Researcher: The surface this nanobody covers is a patch of loops, helix and strand on a sensor histidine kinase from Xanthomonas.

The target sequence is MRDRYRQIVALSRDCIKEIDLDGRITSVNLNGLVGLGASSADQVLARPWRELWPPEAAAMVGAAMAAAAKGATREFEASCVNLAGVRQTWQAVTSPLFDEQGKVEAILAVSKNVSDRRALEAAFHTLDSTLTAERAFSTNA

The starting binder is QVQLQESGGGLVQAGGSLRLSCAVSGITFRSAVMYWYRQAPGKQRELVAIILYYGSAVYADSAKGRFTISRDNTKNTVYLQMDNLKPEDTAVYYCNARYGDDEYWGQGTQVTVSS

Predicted starting complex, target first:
Amino acid sequence: MRDRYRQIVALSRDCIKEIDLDGRITSVNLNGLVGLGASSADQVLARPWRELWPPEAAAMVGAAMAAAAKGATREFEASCVNLAGVRQTWQAVTSPLFDEQGKVEAILAVSKNVSDRRALEAAFHTLDSTLTAERAFSTNA
Amino acid sequence: QVQLQESGGGLVQAGGSLRLSCAVSGITFRSAVMYWYRQAPGKQRELVAIILYYGSAVYADSAKGRFTISRDNTKNTVYLQMDNLKPEDTAVYYCNARYGDDEYWGQGTQVTVSS
């Protein structure tokens, strides 16, 4: 059972992190390290998760962690520059992890990188706006 | 307009110290991730250090224990303190900013470490 959990986490395309109640990252899966632009786990482990987010996202990240520490699941979307210098947009779900007594002992953060989808959506919007403008110009010509 | 202006380079003897500065204007500095890179003659540009939004740092192996990156968000300035310098640290040092989708580079400052 524990080995299967570790296999699932290791193979997930999502960034899967455990965060302690002080807000520090205590574990991260391999694809999580890739998404963070980290060359090793040492660059990420023990660091406050909030340090990875710009000030514009601080309220959302803080609220998500606070809710998880109180036993609630939350979802948010925000962007940051990763350790490799690449701007990325993440959909993150934060959930409590409970001990054997049912108390929250840690926070599980599962994040999907949606940067490519958002870039594609923006490109289609630009193309559609261009085509609309071209039709309007041709009609007036 | 965005400007990154490095200063503090120069000639120093091995074992010595230098402090580089990079003054940044034209962006919201506190929302930028700041980098120091270096490039020795005939070599590829290589990462030295990264400093995140609130001052957390990541170092290349060559810089660990000898170099310290820091930032002052009130002065829009990033620093690189370089201690116990070695001749192999001789390079042009570049400040780099990642802000939103954009990347900005300074012109570089020469650091020369003599034997």
């Amino acid at each position: 059972m524990r080995d299967r959990y570790r296999q699932i986490v290791a193979l997930s395309r999502d960034c899967i992190k455990e965060i302690d109640l002080d807000g520090r990252i205590t574990s991260v899966n391999l694809n999580g390290l890739v998404g963070l632009g980290a060359s090793s786990a040492d660059q990420v482990l023990a660091r406050p998760w909030r340090e990875l987010w710009p000030p514009e996202a601080a309220a959302m990240v803080g609220a998500a962690m606070a809710a998880a520490a109180k036993g609630a699941t939350r979802e948010f979307e925000a962007s940051c520059v990763n350790l490799a210098g690449v701007r990325q947009t993440w959909q993150a779900v934060t959930s409590p992890l409970f001990d054997e007594q049912g108390k929250v002992e840690a926070i599980l953060a599962v994040s999907k990188n949606v940067s490519d989808r958002r870039a594609l959506e923006a490109a289609f919007h630009t193309l559609d706006s261009t085509l609309t403008a071209e039709r309007a110009f041709s009609t007036n010509a | 307009q965005v400007q990154l202006q490095e200063s503090g380079g120069g000639l120093v003897q091995a074992g010595g110290s230098l402090r580089l500065s990079c003054a940044v204007s034209g962006i919201t500095f506190r929302s930028a991730v700041m980098y120091w890179y270096r490039q020795a003659p005939g070599k590829q540009r290589e990462l030295v250090a990264i400093i995140l939004y609130y001052g957390s740092a990541v170092y290349a192996d060559s810089a660990k224990g000898r170099f310290t990156i820091s930032r002052d968000n009130t002065k829009n300035t990033v620093y690189l303190q370089m201690d116990n310098l070695k001749p192999e640290d001789t390079a042009v040092y570049y400040c780099n900013a990642r802000y939103g989708d954009d990347e900005y580079w300074g012109q570089g400052t020469q650091v020369t470490v003599s034997s």

Modeller: Every structure here is computed, and every change in binding reflects how a prediction rates a variant's interface, with nothing measured. Numbering runs sequentially along each chain, without an antibody scheme. Each trial is compared with the parent, the best design so far.

Researcher: The binder's Ser56, in CDR2, hydrogen-bonds to the target's Arg47 and Glu51 and rests against Glu51. How would S56A change the interaction?

Modeller: It likely wouldn't change it, and the parent stays. Alanine still rests against Glu51 but has no hydroxyl, which suggests those hydrogen bonds contribute little.

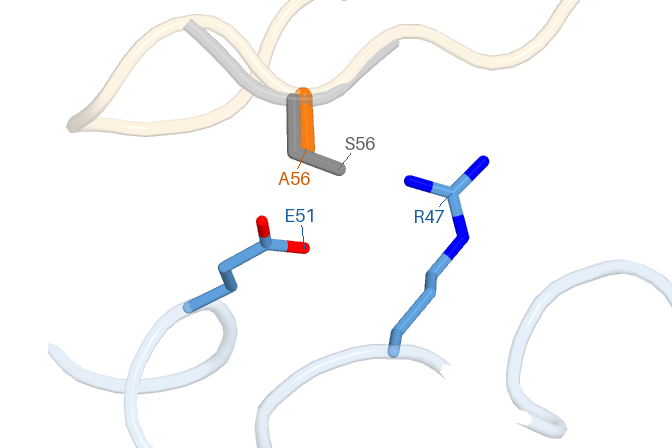
S56A beside the target's Arg47 and Glu51, with the old side chain gray, the new one orange and target residues blue. Here and below, any dashes link polar atoms that lie close in one sampled model; only those that persist from model to model count as bonds in the text.

Researcher: In CDR1, the binder's Arg30 lies against the target's Pro55. What is the effect of R30S on affinity?

Modeller: No discernible effect is predicted, so arginine stays. Serine only grazes Pro55, so a long, charged side chain seems unnecessary here.

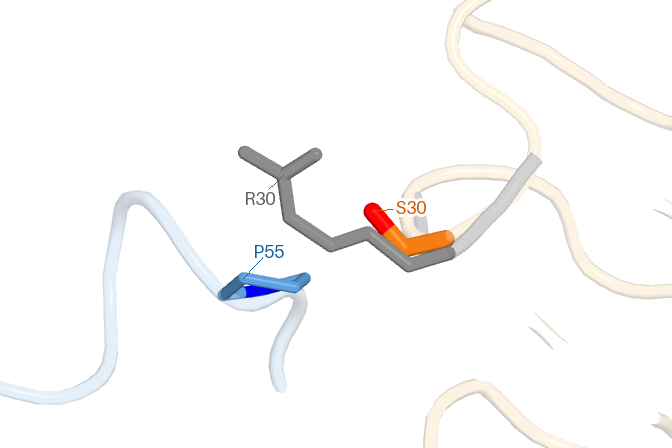
R30S beside the target's Pro55.

Researcher: The binder's Arg98, in CDR3, packs against the target's Val81 and Gly85 and hydrogen-bonds to the Gly85 backbone. Does R98E improve recognition?

Modeller: No, predicted recognition worsens sharply, and no reliable complex emerges. Glutamate cannot donate that hydrogen bond, which may matter in this parent.

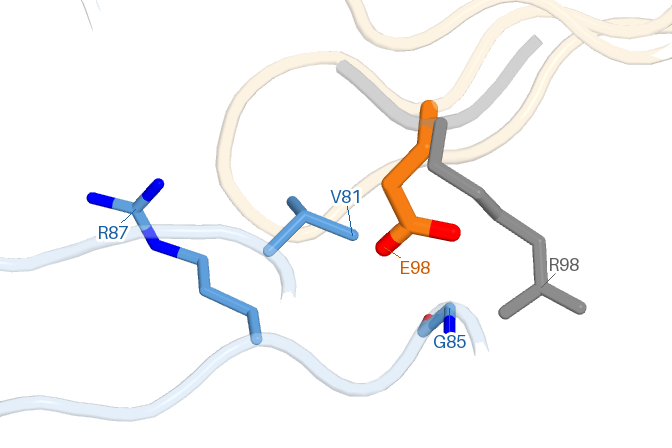
R98E with the target's Val81, Gly85 and Arg87.

Researcher: The binder's Tyr54, in CDR2, touches the target's Glu51 and Pro55 and hydrogen-bonds to the backbone of Trp53 and Pro54. Is binding with Y54R tighter, looser or the same?

Modeller: Looser, in the prediction. The arginine settles against the target's Arg50, bringing two positive charges together. Repulsion and the loss of the ring's contacts probably both count.

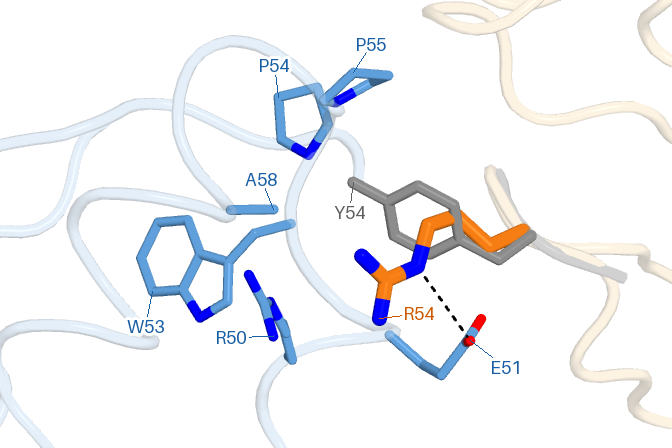
Y54R with the target's Arg50, Glu51 and Pro55.

Researcher: Also in CDR2, the binder's Leu52 touches the target's Leu83, and the backbone of the binder's Ala57 hydrogen-bonds to the target's Arg47. How would L52Y with A57D change the interaction?

Modeller: They are expected to weaken it greatly, leaving the binder without a dependable placement. Tyrosine may be too bulky beside Leu83, but the two substitutions can't be separated here.

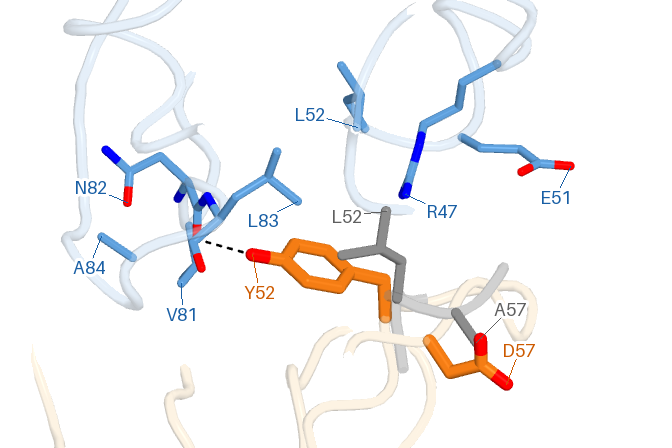
L52Y and A57D with the target's Arg47 and Leu83.

Researcher: Y54H alters the binder ring next to the target's Glu51 and Pro55, while D101S alters a CDR3 aspartate that forms a salt bridge with the target's Arg87. What happens to affinity?

Modeller: Predicted affinity falls steeply, and the binding geometry becomes uncertain. Serine cannot make the salt bridge, and histidine is smaller than tyrosine. Either or both could be responsible.

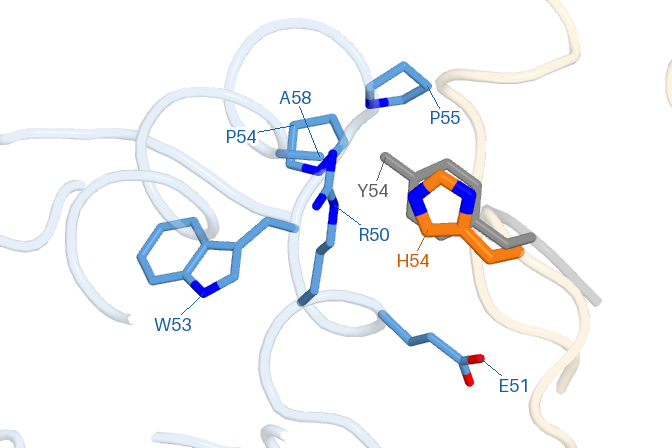
Y54H with the target's Glu51, Trp53, Pro54 and Pro55.

Researcher: The binder's Tyr35, in CDR1, hydrogen-bonds to the backbone of the target's Asn82 and Gly85. Its Tyr53, in CDR2, lies along the target's Leu52, Trp53, Pro54 and Pro55 and hydrogen-bonds to the Val81 backbone. Does Y35W with Y53I improve recognition?

Modeller: No, it is predicted to be much poorer, with no convincing complex. Both hydroxyls disappear, and isoleucine lacks the flat face that suits proline rings. The share of each substitution is unknown.

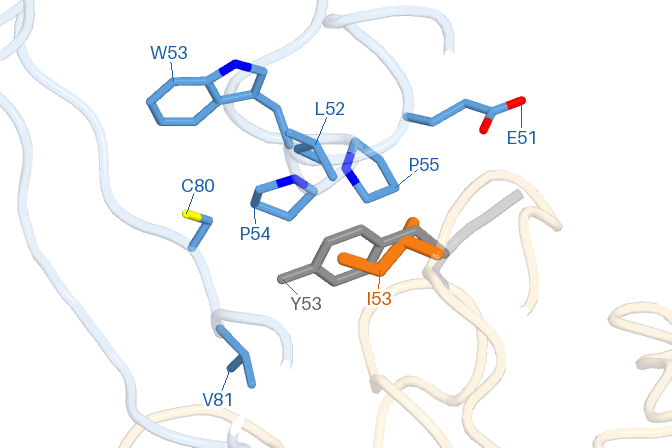
Y53I, laid onto the parent's pose, with the target's Leu52 to Pro55 and Val81.

Researcher: What is the verdict on S56P with R98F? They replace the binder's serine by the target's Arg47 and Glu51, and its arginine by the target's Val81 and Gly85.

Modeller: Looser, as modelled. Proline still touches Glu51, and phenylalanine lies on Val81 and Gly85, but neither makes the old hydrogen bonds. Since alanine is tolerated at 56, I suspect the lost bond to Gly85 or proline's constraint on the loop.

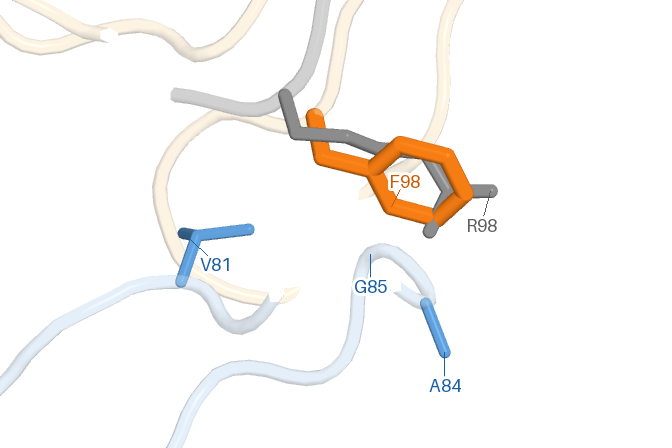
R98F with the target's Val81, Ala84 and Gly85.

Researcher: How would R98D, replacing that same arginine against the target's Val81 and Gly85, change the interaction?

Modeller: It would weaken it severely, by prediction, and no pose is trustworthy. Aspartate is short and, like glutamate, cannot donate a hydrogen bond to Gly85, which this parent may depend on.

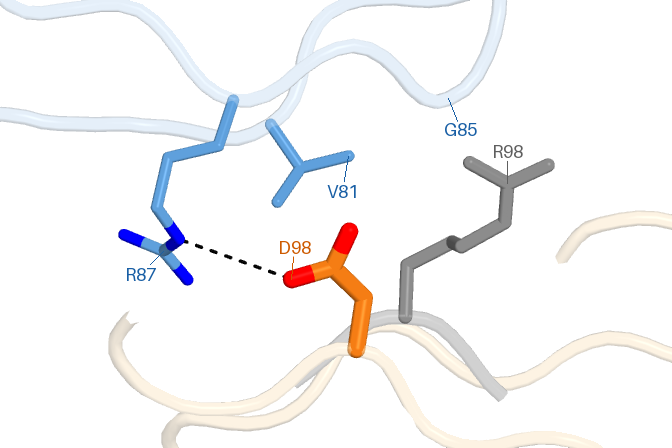
R98D with the target's Val81, Gly85 and Arg87.

Researcher: The binder's Tyr53 and Tyr54 together cover the target from Glu51 to Pro55. How do Y53M and Y54L affect affinity?

Modeller: Computed affinity drops a long way, and the binder finds no settled position. Both replacements are hydrophobic, so that property alone seems insufficient. Rings or hydroxyls probably matter at one or both positions.

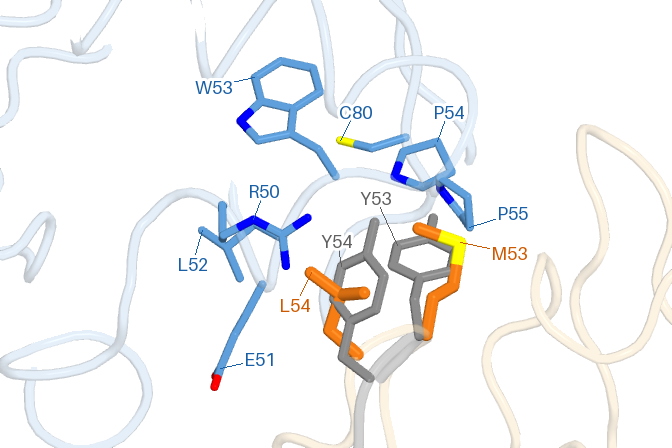
Y53M and Y54L, laid onto the parent's pose, with the target's Arg50 to Pro55.

Researcher: The binder's Ser31, in CDR1, hydrogen-bonds to the target's Glu56. Does S31L improve recognition?

Modeller: No, modelled recognition is far worse, with no credible arrangement of the two chains. Leucine removes the hydroxyl and would put a larger, greasy group beside a charge, a plausible reason for the loss.

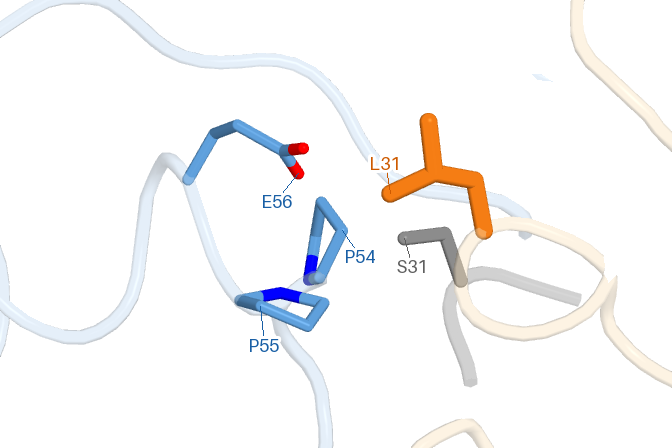
S31L with the target's Pro54, Pro55 and Glu56.

Researcher: Now S56A, at the serine bonded to the target's Arg47 and Glu51, comes with V58N. The binder's Val58, in CDR2, rests on the target's Gln43. Tighter, looser or the same?

Modeller: Much tighter, the prediction says, and this becomes the parent. Asn58 hydrogen-bonds to the target's Gln43 and to the backbone of Gly37 and Leu83, and also lies against Leu83. Ala56 now touches Arg47. Because S56A alone makes no difference, asparagine probably drives the gain, its amide reaching polar partners that valine cannot bond with.

The interface also shifts. The binder's Ile50 and Leu52 gain contact with the target's Leu83 and Asn82, respectively, and its Tyr35 trades a hydrogen bond to Gly85 for packing. The bonds from the binder's Tyr54 to the target's Trp53 and from its Ala57 to the target's Arg47 are lost.

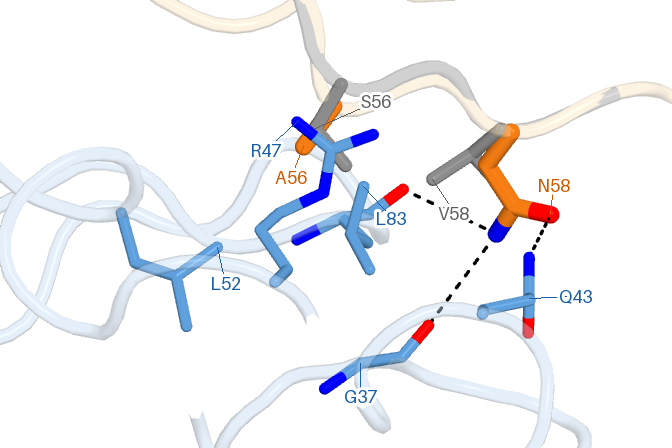
V58N and S56A, with the old binder laid onto the new pose, near the target's Gly37, Gln43, Arg47 and Leu83.

Researcher: In this parent, the binder's Arg98 only brushes the target's Gly85. How would R98E change the interaction now?

Modeller: It is predicted to strengthen it, and the substitution is carried forward. Glu98 lightly touches the target's Val81, Gly85 and Arg87, while the binder's Tyr54 gains contact with the target's Ala58. Unlike in the starting design, arginine has no hydrogen bond to lose here, which may explain the reversal. A negative charge may also suit nearby Arg87, although no salt bridge to Glu98 appears.

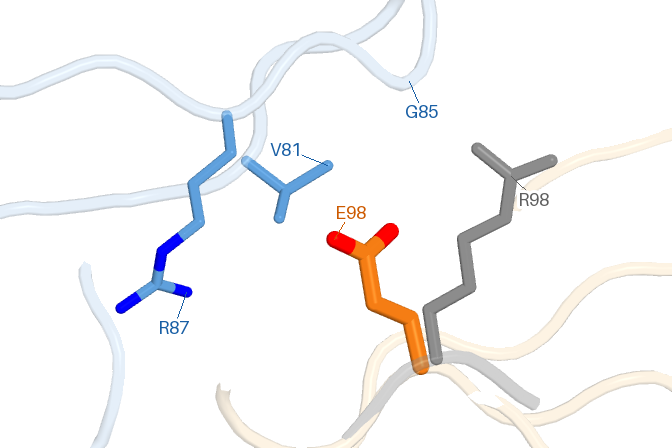
R98E with the target's Val81, Gly85 and Arg87.

Researcher: The binder's Arg30 lies on the target's Pro55, and its Asn58 bonds to the target's Gln43 and the Leu83 backbone. What do R30I and N58W do to affinity?

Modeller: Expected affinity decreases greatly. Ile30 still touches Pro55 and Trp58 touches Leu83, but the asparagine's hydrogen bonds are gone. The binder's Ile50 moves from the target's Leu83 to Ala84, and its Tyr53 and Tyr54 both lose Pro55. The bulky tryptophan is the likelier cause, though it isn't isolated.

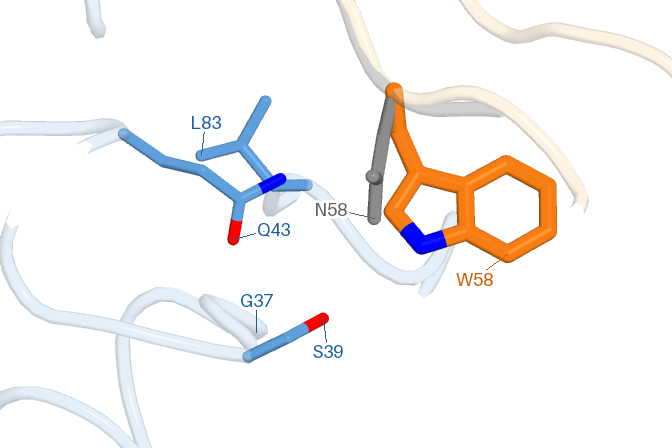
N58W with the target's Gly37, Ser39, Gln43 and Leu83.

Researcher: The binder's Leu52 sits against the target's Asn82 and Leu83. Does L52Y alone improve recognition?

Modeller: No, predicted recognition deteriorates badly, and the docking is unreliable. The space probably fits leucine but not a longer, rigid ring, consistent with the earlier pair containing L52Y.

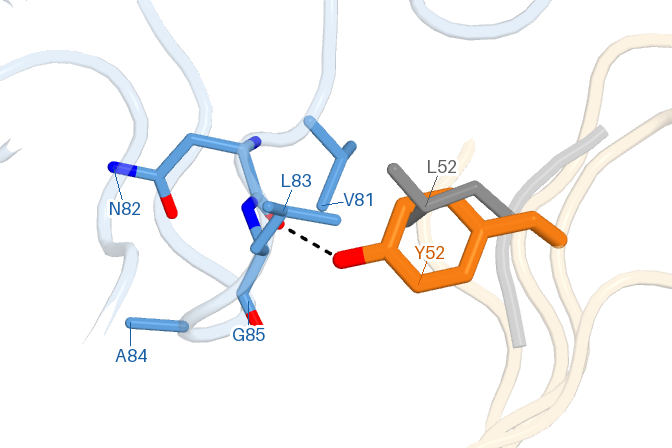
L52Y with the target's Val81 to Gly85.

Researcher: The binder's Tyr53 still spans the target's Leu52 to Pro55 and bonds to the Val81 backbone. What is the verdict on Y53H?

Modeller: Far looser by prediction, with no well-defined complex. Histidine is aromatic too, but probably too small to cover that stretch and reach Val81.

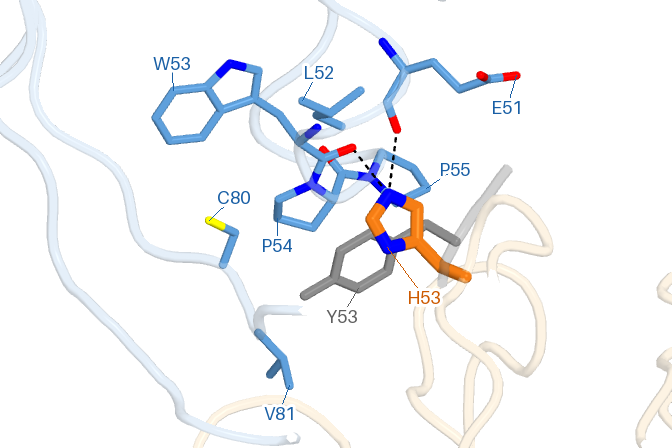
Y53H with the target's Leu52 to Pro55 and Val81.

Researcher: The binder's Ile50, in CDR2, touches the target's Leu83, and its Asn58 bonds to that residue's backbone and to Gln43. How would I50N with N58H change the interaction?

Modeller: They are predicted to weaken it greatly. Asn50 gains a hydrogen bond to the Leu83 backbone, while His58 touches Leu83 without bonding to it or to Gln43. The new bond apparently cannot make up for losing both the hydrophobic contact at 50 and the amide at 58.

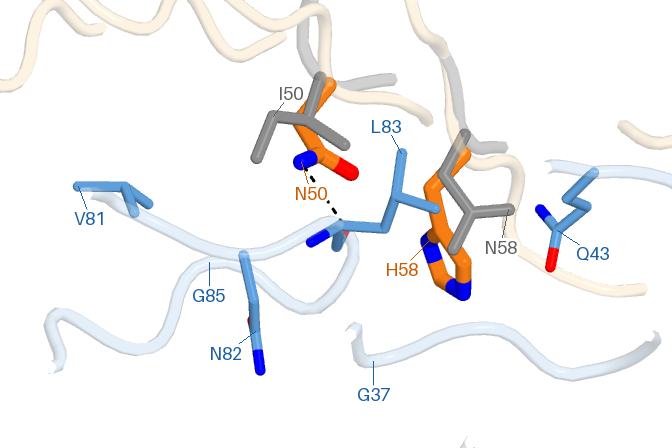
N58H and I50N with the target's Gly37, Gln43 and Leu83.

Researcher: Y53T replaces the binder's tyrosine along the target's Leu52 to Pro55, and A56P its alanine against the target's Arg47. What is their effect on affinity?

Modeller: Modelled affinity decreases sharply, and no pose can be trusted. Threonine's hydroxyl is probably too close to its own backbone to reach the target's Val81, and proline may strain CDR2. Their effects remain entangled.

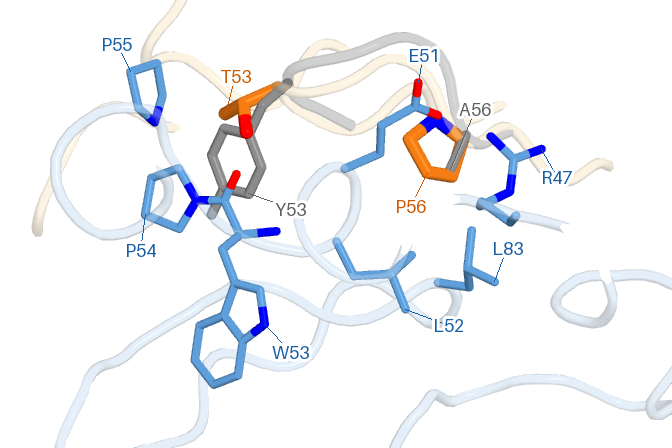
Y53T and A56P, laid onto the parent's pose, with the target's Arg47 and Leu52 to Pro55.

Researcher: Which design comes out best overall?

Modeller: The one carrying S56A, V58N and R98E. Its interface is confidently modelled, and it is predicted to bind far better than the starting design.

Its sequence is QVQLQESGGGLVQAGGSLRLSCAVSGITFRSAVMYWYRQAPGKQRELVAIILYYGAANYADSAKGRFTISRDNTKNTVYLQMDNLKPEDTAVYYCNAEYGDDEYWGQGTQVTVSS

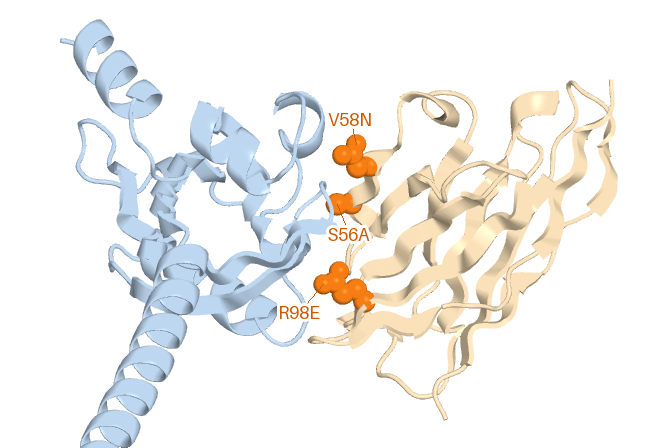
The whole final complex, with the target pale blue, the binder pale orange and the side chains that differ from the start as orange spheres.

Researcher: What does this target want from a binder?

Modeller: The predictions favor tyrosines at binder positions 53 and 54, covering the target's stretch around Pro54 and Pro55, with the first also bonding to the Val81 backbone. Around the target's Leu83 they favor the binder's aliphatic Leu52 and Ile50, plus Asn58 to bridge Gln43 and the Leu83 backbone. Position 31 seems to need a small hydrogen-bond donor for the target's Glu56. The binder's Tyr35 and Asp101 look worth keeping, though neither they nor Ile50 are changed alone.

Positions 30 and 56 accept serine and alanine, respectively, in the starting design. Position 98 depends on context, with glutamate favored only once Ala56 and Asn58 are present. The predictions argue against tyrosine at 52, leucine at 31, smaller residues at 53 and a positive charge at 54 facing the target's Arg50. On evidence from paired substitutions only, they also discourage proline at 56 and rings at 58.